User: Which surface of the target does this nanobody cover? The target is a DUF1344 domain-containing protein from Phyllobacteriaceae.

Target: MKKTLATAAALLALVGSAYAATVAGKIEAIDPATKSITLDDGKIYQLPPEASLTHLKVGAKVNVTVDDKTGTVTSIAKGS

Starting nanobody: QVQLQESGGGLVQPGGSLRLSCAASGSISSNNVMGWYRQTPGNQRELVATITSSGSTNYADSLKGRFTISRENAENTVYLQMNSLKPEDTAIYYCKYQGARGVYRSESYWGQGTQVTVSS

Reply: It covers mainly the strand residues E28 to D31 and G42 to I44, plus V58 in a nearby loop, a surface that mixes acidic side chains, exposed backbone and small hydrophobic patches. Numbering is sequential along each chain, with no antibody scheme. Every structure and change in binding here comes from a computational model, not from measurement. Each mutant is compared with the parent sequence, the best design so far.

User: What happens with V33M and N58T?

Reply: The mutant ranks worse. In the parent, CDR1's V33 rests on the target's A29 and I44, while CDR2's N58 hydrogen-bonds to the target's I30 backbone and lies against its A29 and V58. The mutant has no reliable pose, so its contacts are unknown.

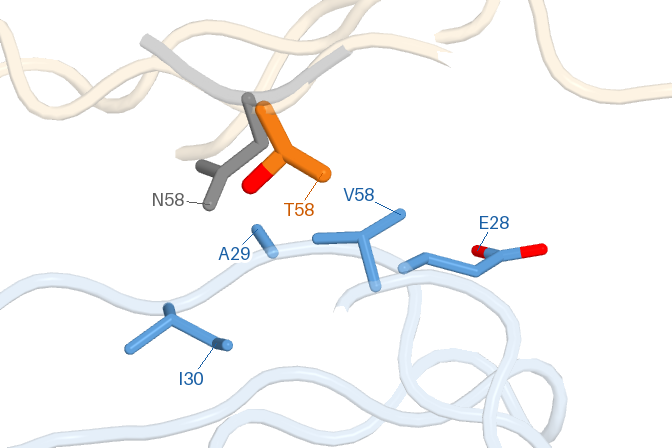
N58T near the target's A29, I30 and V58, with the old side chain gray, the new one orange and target residues blue. Only one of the repeated predictions is pictured each time, with dashes for its possible hydrogen bonds; a bond that most other predictions lack is treated as absent in the text.

User: And T52K with S106E?

Reply: Predicted binding is reduced. The edits replace hydroxyl residues that hydrogen-bond to the target: CDR2's T52 to D31, and CDR3's S106 to the G42 backbone. Opposite charges on the target's D31 and K43 look inviting, but no dependable complex emerges.

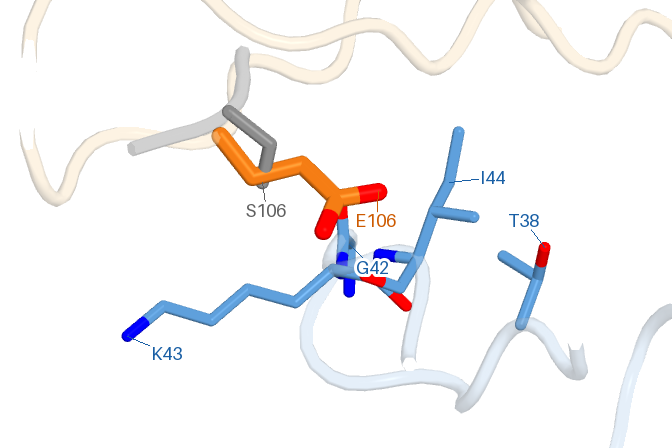
S106E overlaid on the parent pose, by the target's G42, K43 and I44.

User: How about N58F, K96R and A100V?

Reply: This mutant is predicted to bind worse. Phenylalanine lacks N58's hydrogen-bonding amide, arginine reshapes the CDR3 residue that forms a salt bridge with the target's E28, and valine adds bulk where A100 grazes the target's I44. With the pose uncertain, none can be singled out.

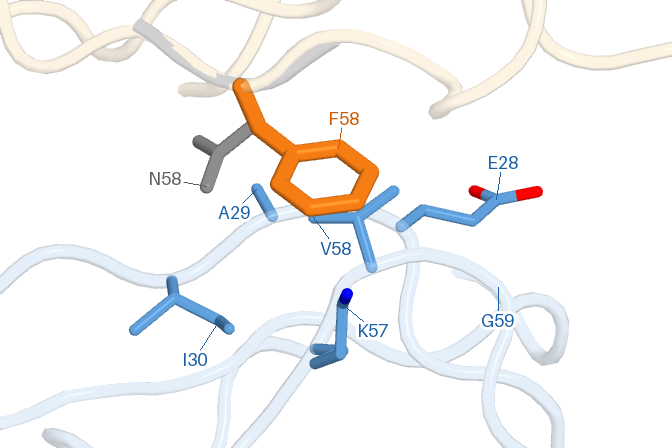
N58F overlaid on the parent pose, by the target's A29, I30 and V58.

User: N58K and Y104W?

Reply: The pair is computed to be unfavorable. N58 again loses its amide, and a larger ring replaces CDR3's Y104, which only brushes the target's D68 and G71. The model cannot place this binder with confidence.

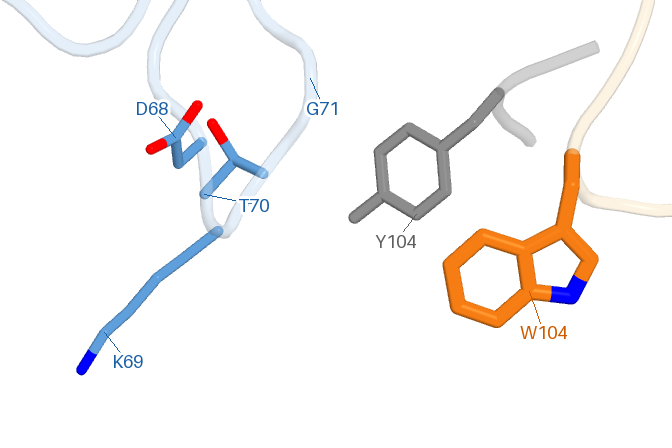
Y104W overlaid on the parent pose, beside the target's D68 to G71.

User: What do Y59V, A100Y and Y104M do?

Reply: They rank worse together. All sit at the rim, CDR2's Y59 just reaching the target's V58. The pose becomes unreliable, and the parent's faint contacts don't explain why.

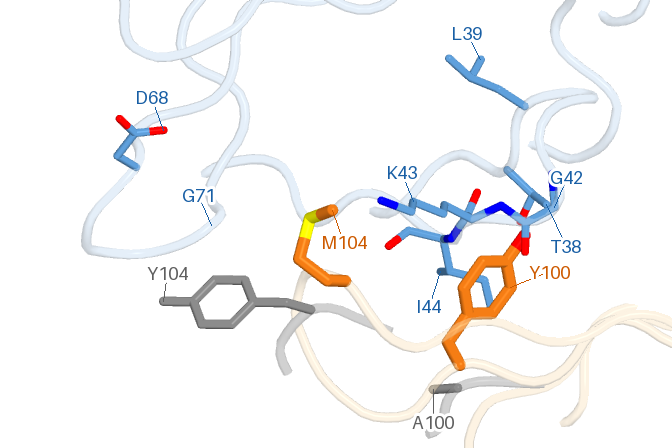
Y104M and A100Y overlaid on the parent pose, near the target's I44, D68 and G71.

User: And T52S plus S56D?

Reply: Predicted binding is reduced. T52 and S56 of CDR2 both hydrogen-bond to the target's D31. An aspartate there plausibly repels that carboxylate, though there is no trustworthy pose to confirm it.

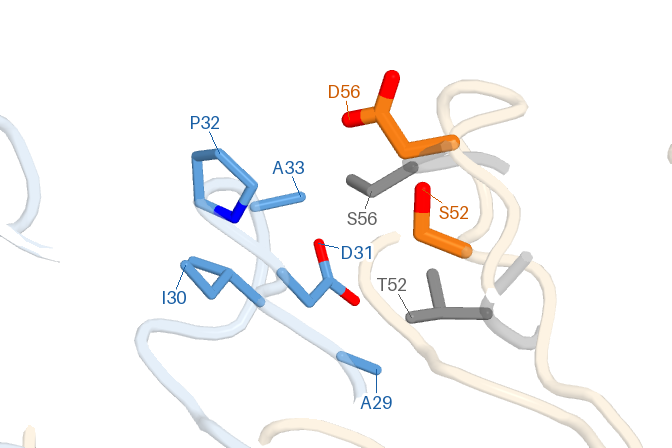
S56D and T52S near the target's I30, D31 and P32.

User: What about T52H with Y104W?

Reply: This one ranks worse, with no settled pose. Histidine may be too large for T52's place against the target's D31, but the accompanying tryptophan could also be responsible.

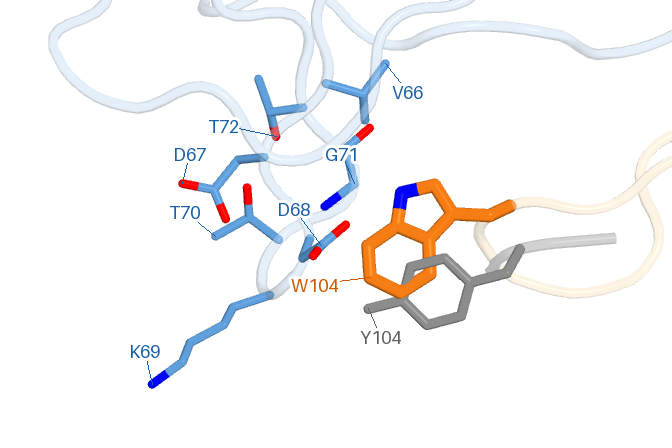
Y104W overlaid on the parent pose, along the target's D67 to G71.

User: V103A and Y104L?

Reply: The modelled interface improves, and both edits enter the parent sequence. In CDR3, V103 has no lasting contact, whereas A103 skims the target's T70 and G71. L104 settles against the target's K69 and T70, replacing tyrosine's glancing touch. The smaller pair may let the two loops approach more closely.

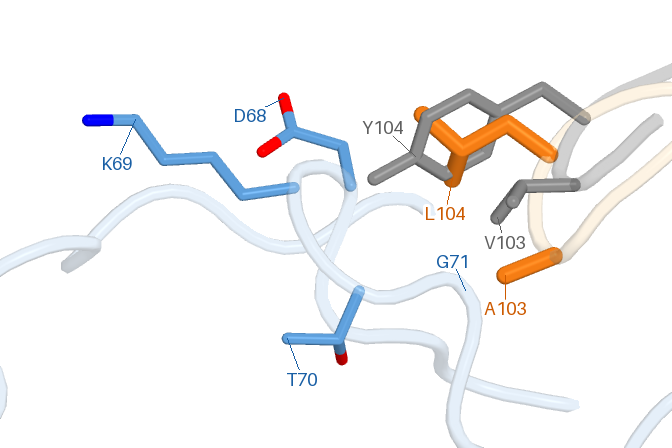
Y104L and V103A facing the target's D68, K69, T70 and G71.

User: How do Q98I and R105N fare?

Reply: The mutant is predicted to bind far better and becomes the parent sequence. In CDR3, Q98 hydrogen-bonds to the target's E28 and leans on G42. Isoleucine gives up that bond but spreads across the target's T38, G42, K43 and I44, probably burying more nonpolar surface. Neither residue at binder position 105 holds a contact, although an indirect contribution is possible.

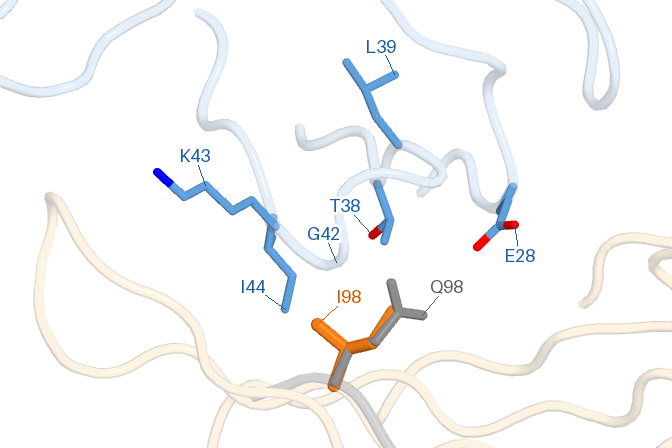
Q98I among the target's E28, T38, G42, K43 and I44.

User: S56P and N105L?

Reply: The modelled interface deteriorates. Proline has no hydroxyl for the target's D31 and only grazes I30 to P32. The binder's N58 also loses its hold on the target's A29 and I30 backbone, suggesting a wider disturbance of CDR2. L104 gains packing on the target's G71, while L105 stays out of contact.

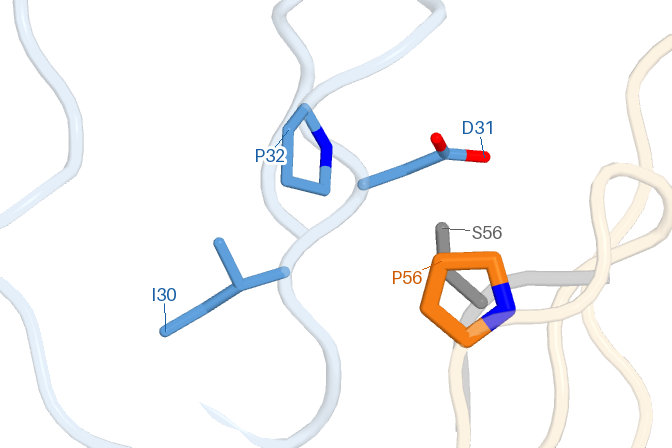
S56P beside the target's I30, D31 and P32.

User: What about I98L with L104M?

Reply: It ranks far worse. L98 covers the same target residues as isoleucine, and M104 presses on the target's G71 where leucine lightly touches the loop. Elsewhere, the binder's V33 leaves the target's I44, N58 leaves A29, and S56 trades its bond to D31 for the I30 backbone. The changed shapes may unseat neighboring contacts.

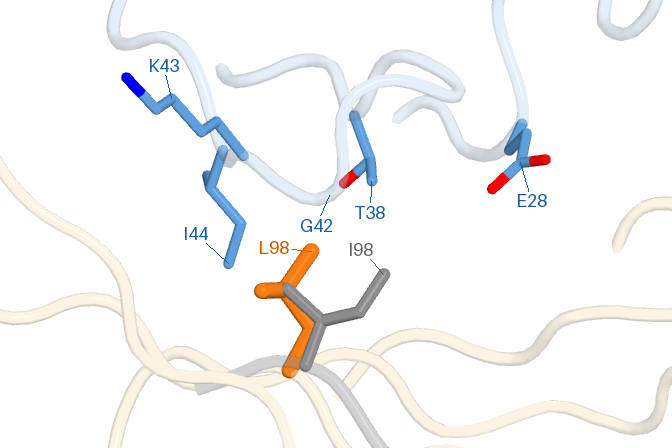
I98L against the target's T38, G42, K43 and I44.

User: And I98T with L104P?

Reply: Predicted binding is reduced. T98 reaches the same target patch, and P104 rests on the target's G71. The contacts offer little explanation, though threonine is smaller and more polar than isoleucine, and proline constrains the loop.

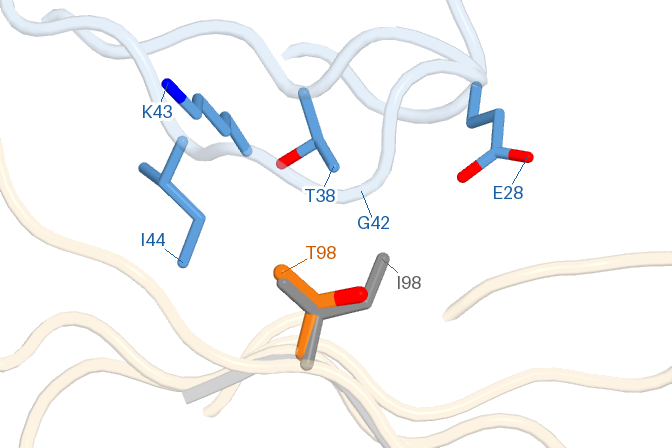
I98T against the target's T38, G42, K43 and I44.

User: T52S and A100G?

Reply: The mutant ranks worse. S52 keeps the bond and packing with the target's D31, and G100 still grazes its I44. The binder's A103 even gains a backbone hydrogen bond to that I44 and packs against Y45, so the contacts don't account for the result.

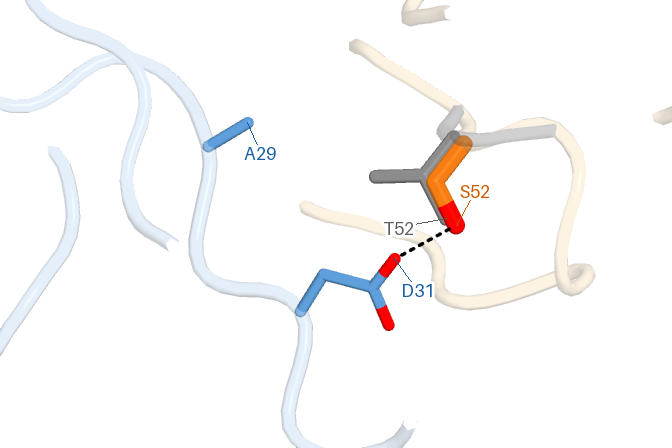
T52S next to the target's A29 and D31.

User: How about N31W and K96N?

Reply: These are computed to be strongly unfavorable. In CDR1, N31 lightly touches the target's I44, whereas W31 lies on its Q46. N96 cannot replace lysine's salt bridge to the target's E28, and the binder shifts position. The lost charge pair, the bulky ring or both could be responsible.

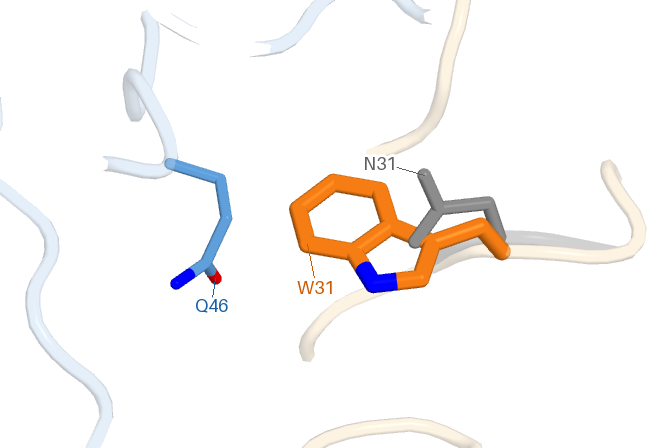
N31W near the target's Q46, with the old binder overlaid on the new pose.

User: N58Y, Y59L and L104G?

Reply: The modelled interface deteriorates sharply. Y58 keeps contact with the target's V58 but loses its A29 and the I30 backbone bond. L59 drops out of contact, and G104 merely skims the target's G71. Each edit removes something, so the cost may be shared.

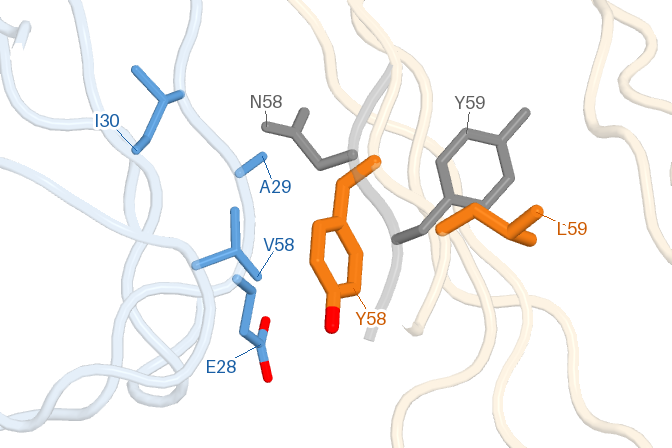
N58Y and Y59L near the target's A29, I30 and V58.

User: What do T50R, T52S and L104K give?

Reply: A mutant predicted to bind far worse. CDR2's T50 hydrogen-bonds to the backbone of the target's E28, a close approach that arginine may not fit. K104 also brings charge to the target's D68 to G71 loop. Without a credible pose, the cause stays open.

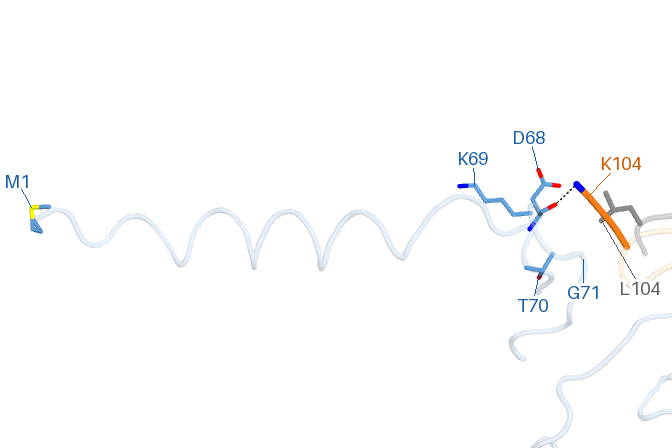
L104K beside the target's D68, K69, T70 and G71.

User: And T52I with I98N?

Reply: It ranks far worse, and its placement is uncertain. I52 has no hydroxyl for the target's D31, while N98 puts an amide where isoleucine covers the patch around the target's I44. Both changes plausibly mismatch their surroundings.

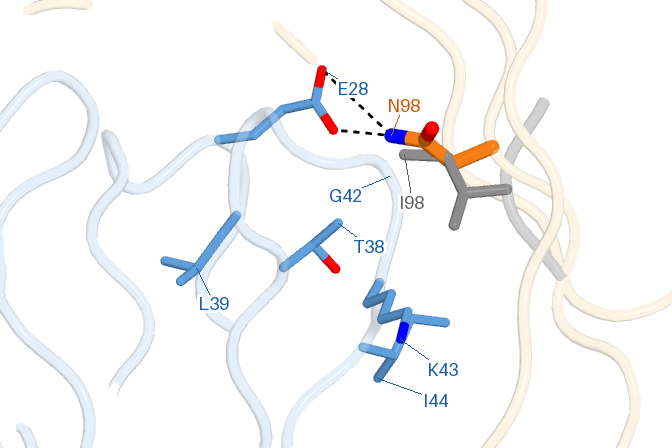
I98N near the target's T38, G42, K43 and I44.

User: What about N31H, G102N and S108N?

Reply: Predicted binding is improved, and all three join the parent sequence. The binder's H31 hydrogen-bonds to the target's S36 and packs on I44, which asparagine only brushes. CDR3's N108 lies against the target's G42 and bonds to its backbone, where serine hardly reaches. N102, like glycine, makes no lasting contact. Longer polar side chains seem to bridge gaps at the edge, though their separate contributions are unknown.

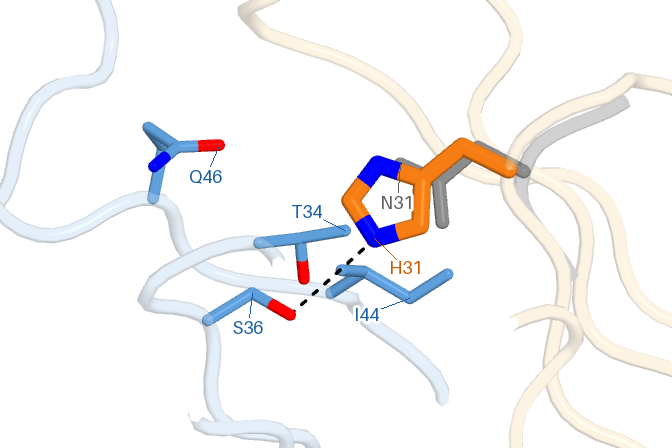
N31H with the target's T34, S36, I44 and Q46.

User: T50M, S56W and S106N?

Reply: The combination ranks worse. M50 loses the bond to the target's E28 backbone, and W56 covers the target's D31 and P32 without serine's hydrogen bond. The binder's N58 also lets go of the I30 backbone. N106 preserves serine's contacts with the target's K43 and I44 backbone, so the CDR2 losses are the likelier cause.

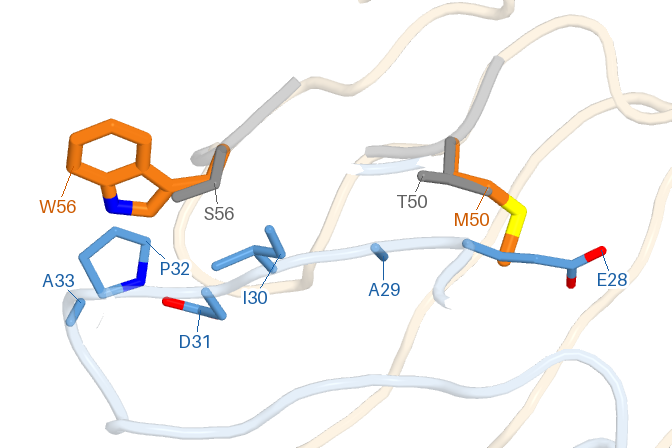
S56W and T50M along the target's E28 to A33.

User: Which design is best overall?

Reply: The one carrying N31H, Q98I, G102N, V103A, Y104L, R105N and S108N. It ranks far better than the start, and its interface is predicted with confidence.

Its sequence: QVQLQESGGGLVQPGGSLRLSCAASGSISSHNVMGWYRQTPGNQRELVATITSSGSTNYADSLKGRFTISRENAENTVYLQMNSLKPEDTAIYYCKYIGARNALNSENYWGQGTQVTVSS

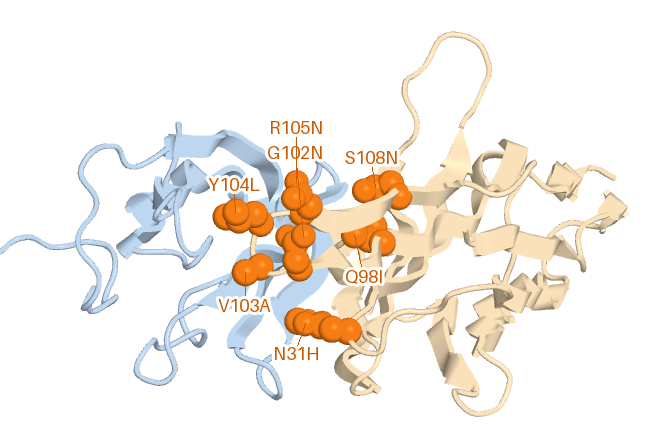
The final complex, target pale blue and binder pale orange, with side chains that differ from the start as orange spheres.

User: So what does this target want from a binder?

Reply: Along the target's E28 to D31 strand, the predictions favor small polar side chains. The binder's T52, S54 and S56 hydrogen-bond to D31, T50 to the E28 backbone, and N58 to the I30 backbone. Framework residues Y37 and L47 pack against E28, with Y37 also bonding to it.

Around the target's G42 and I44, they favor branched hydrophobic residues, the binder's I98 and V33, bordered by polar ones: H31 reaching the target's S36, and S106 and N108 bonding to its backbone. Alanine and leucine are favored at binder positions 103 and 104, although neither is a main contact in the final model.

The predictions argue against bulky or charged replacements in the CDR2 network, and against exchanging I98, even for leucine. Both mutants replacing K96 also rank worse, though its salt bridge is not among the final contacts. Since every mutant combines edits, these preferences are inferences about positions whose individual effects remain unresolved.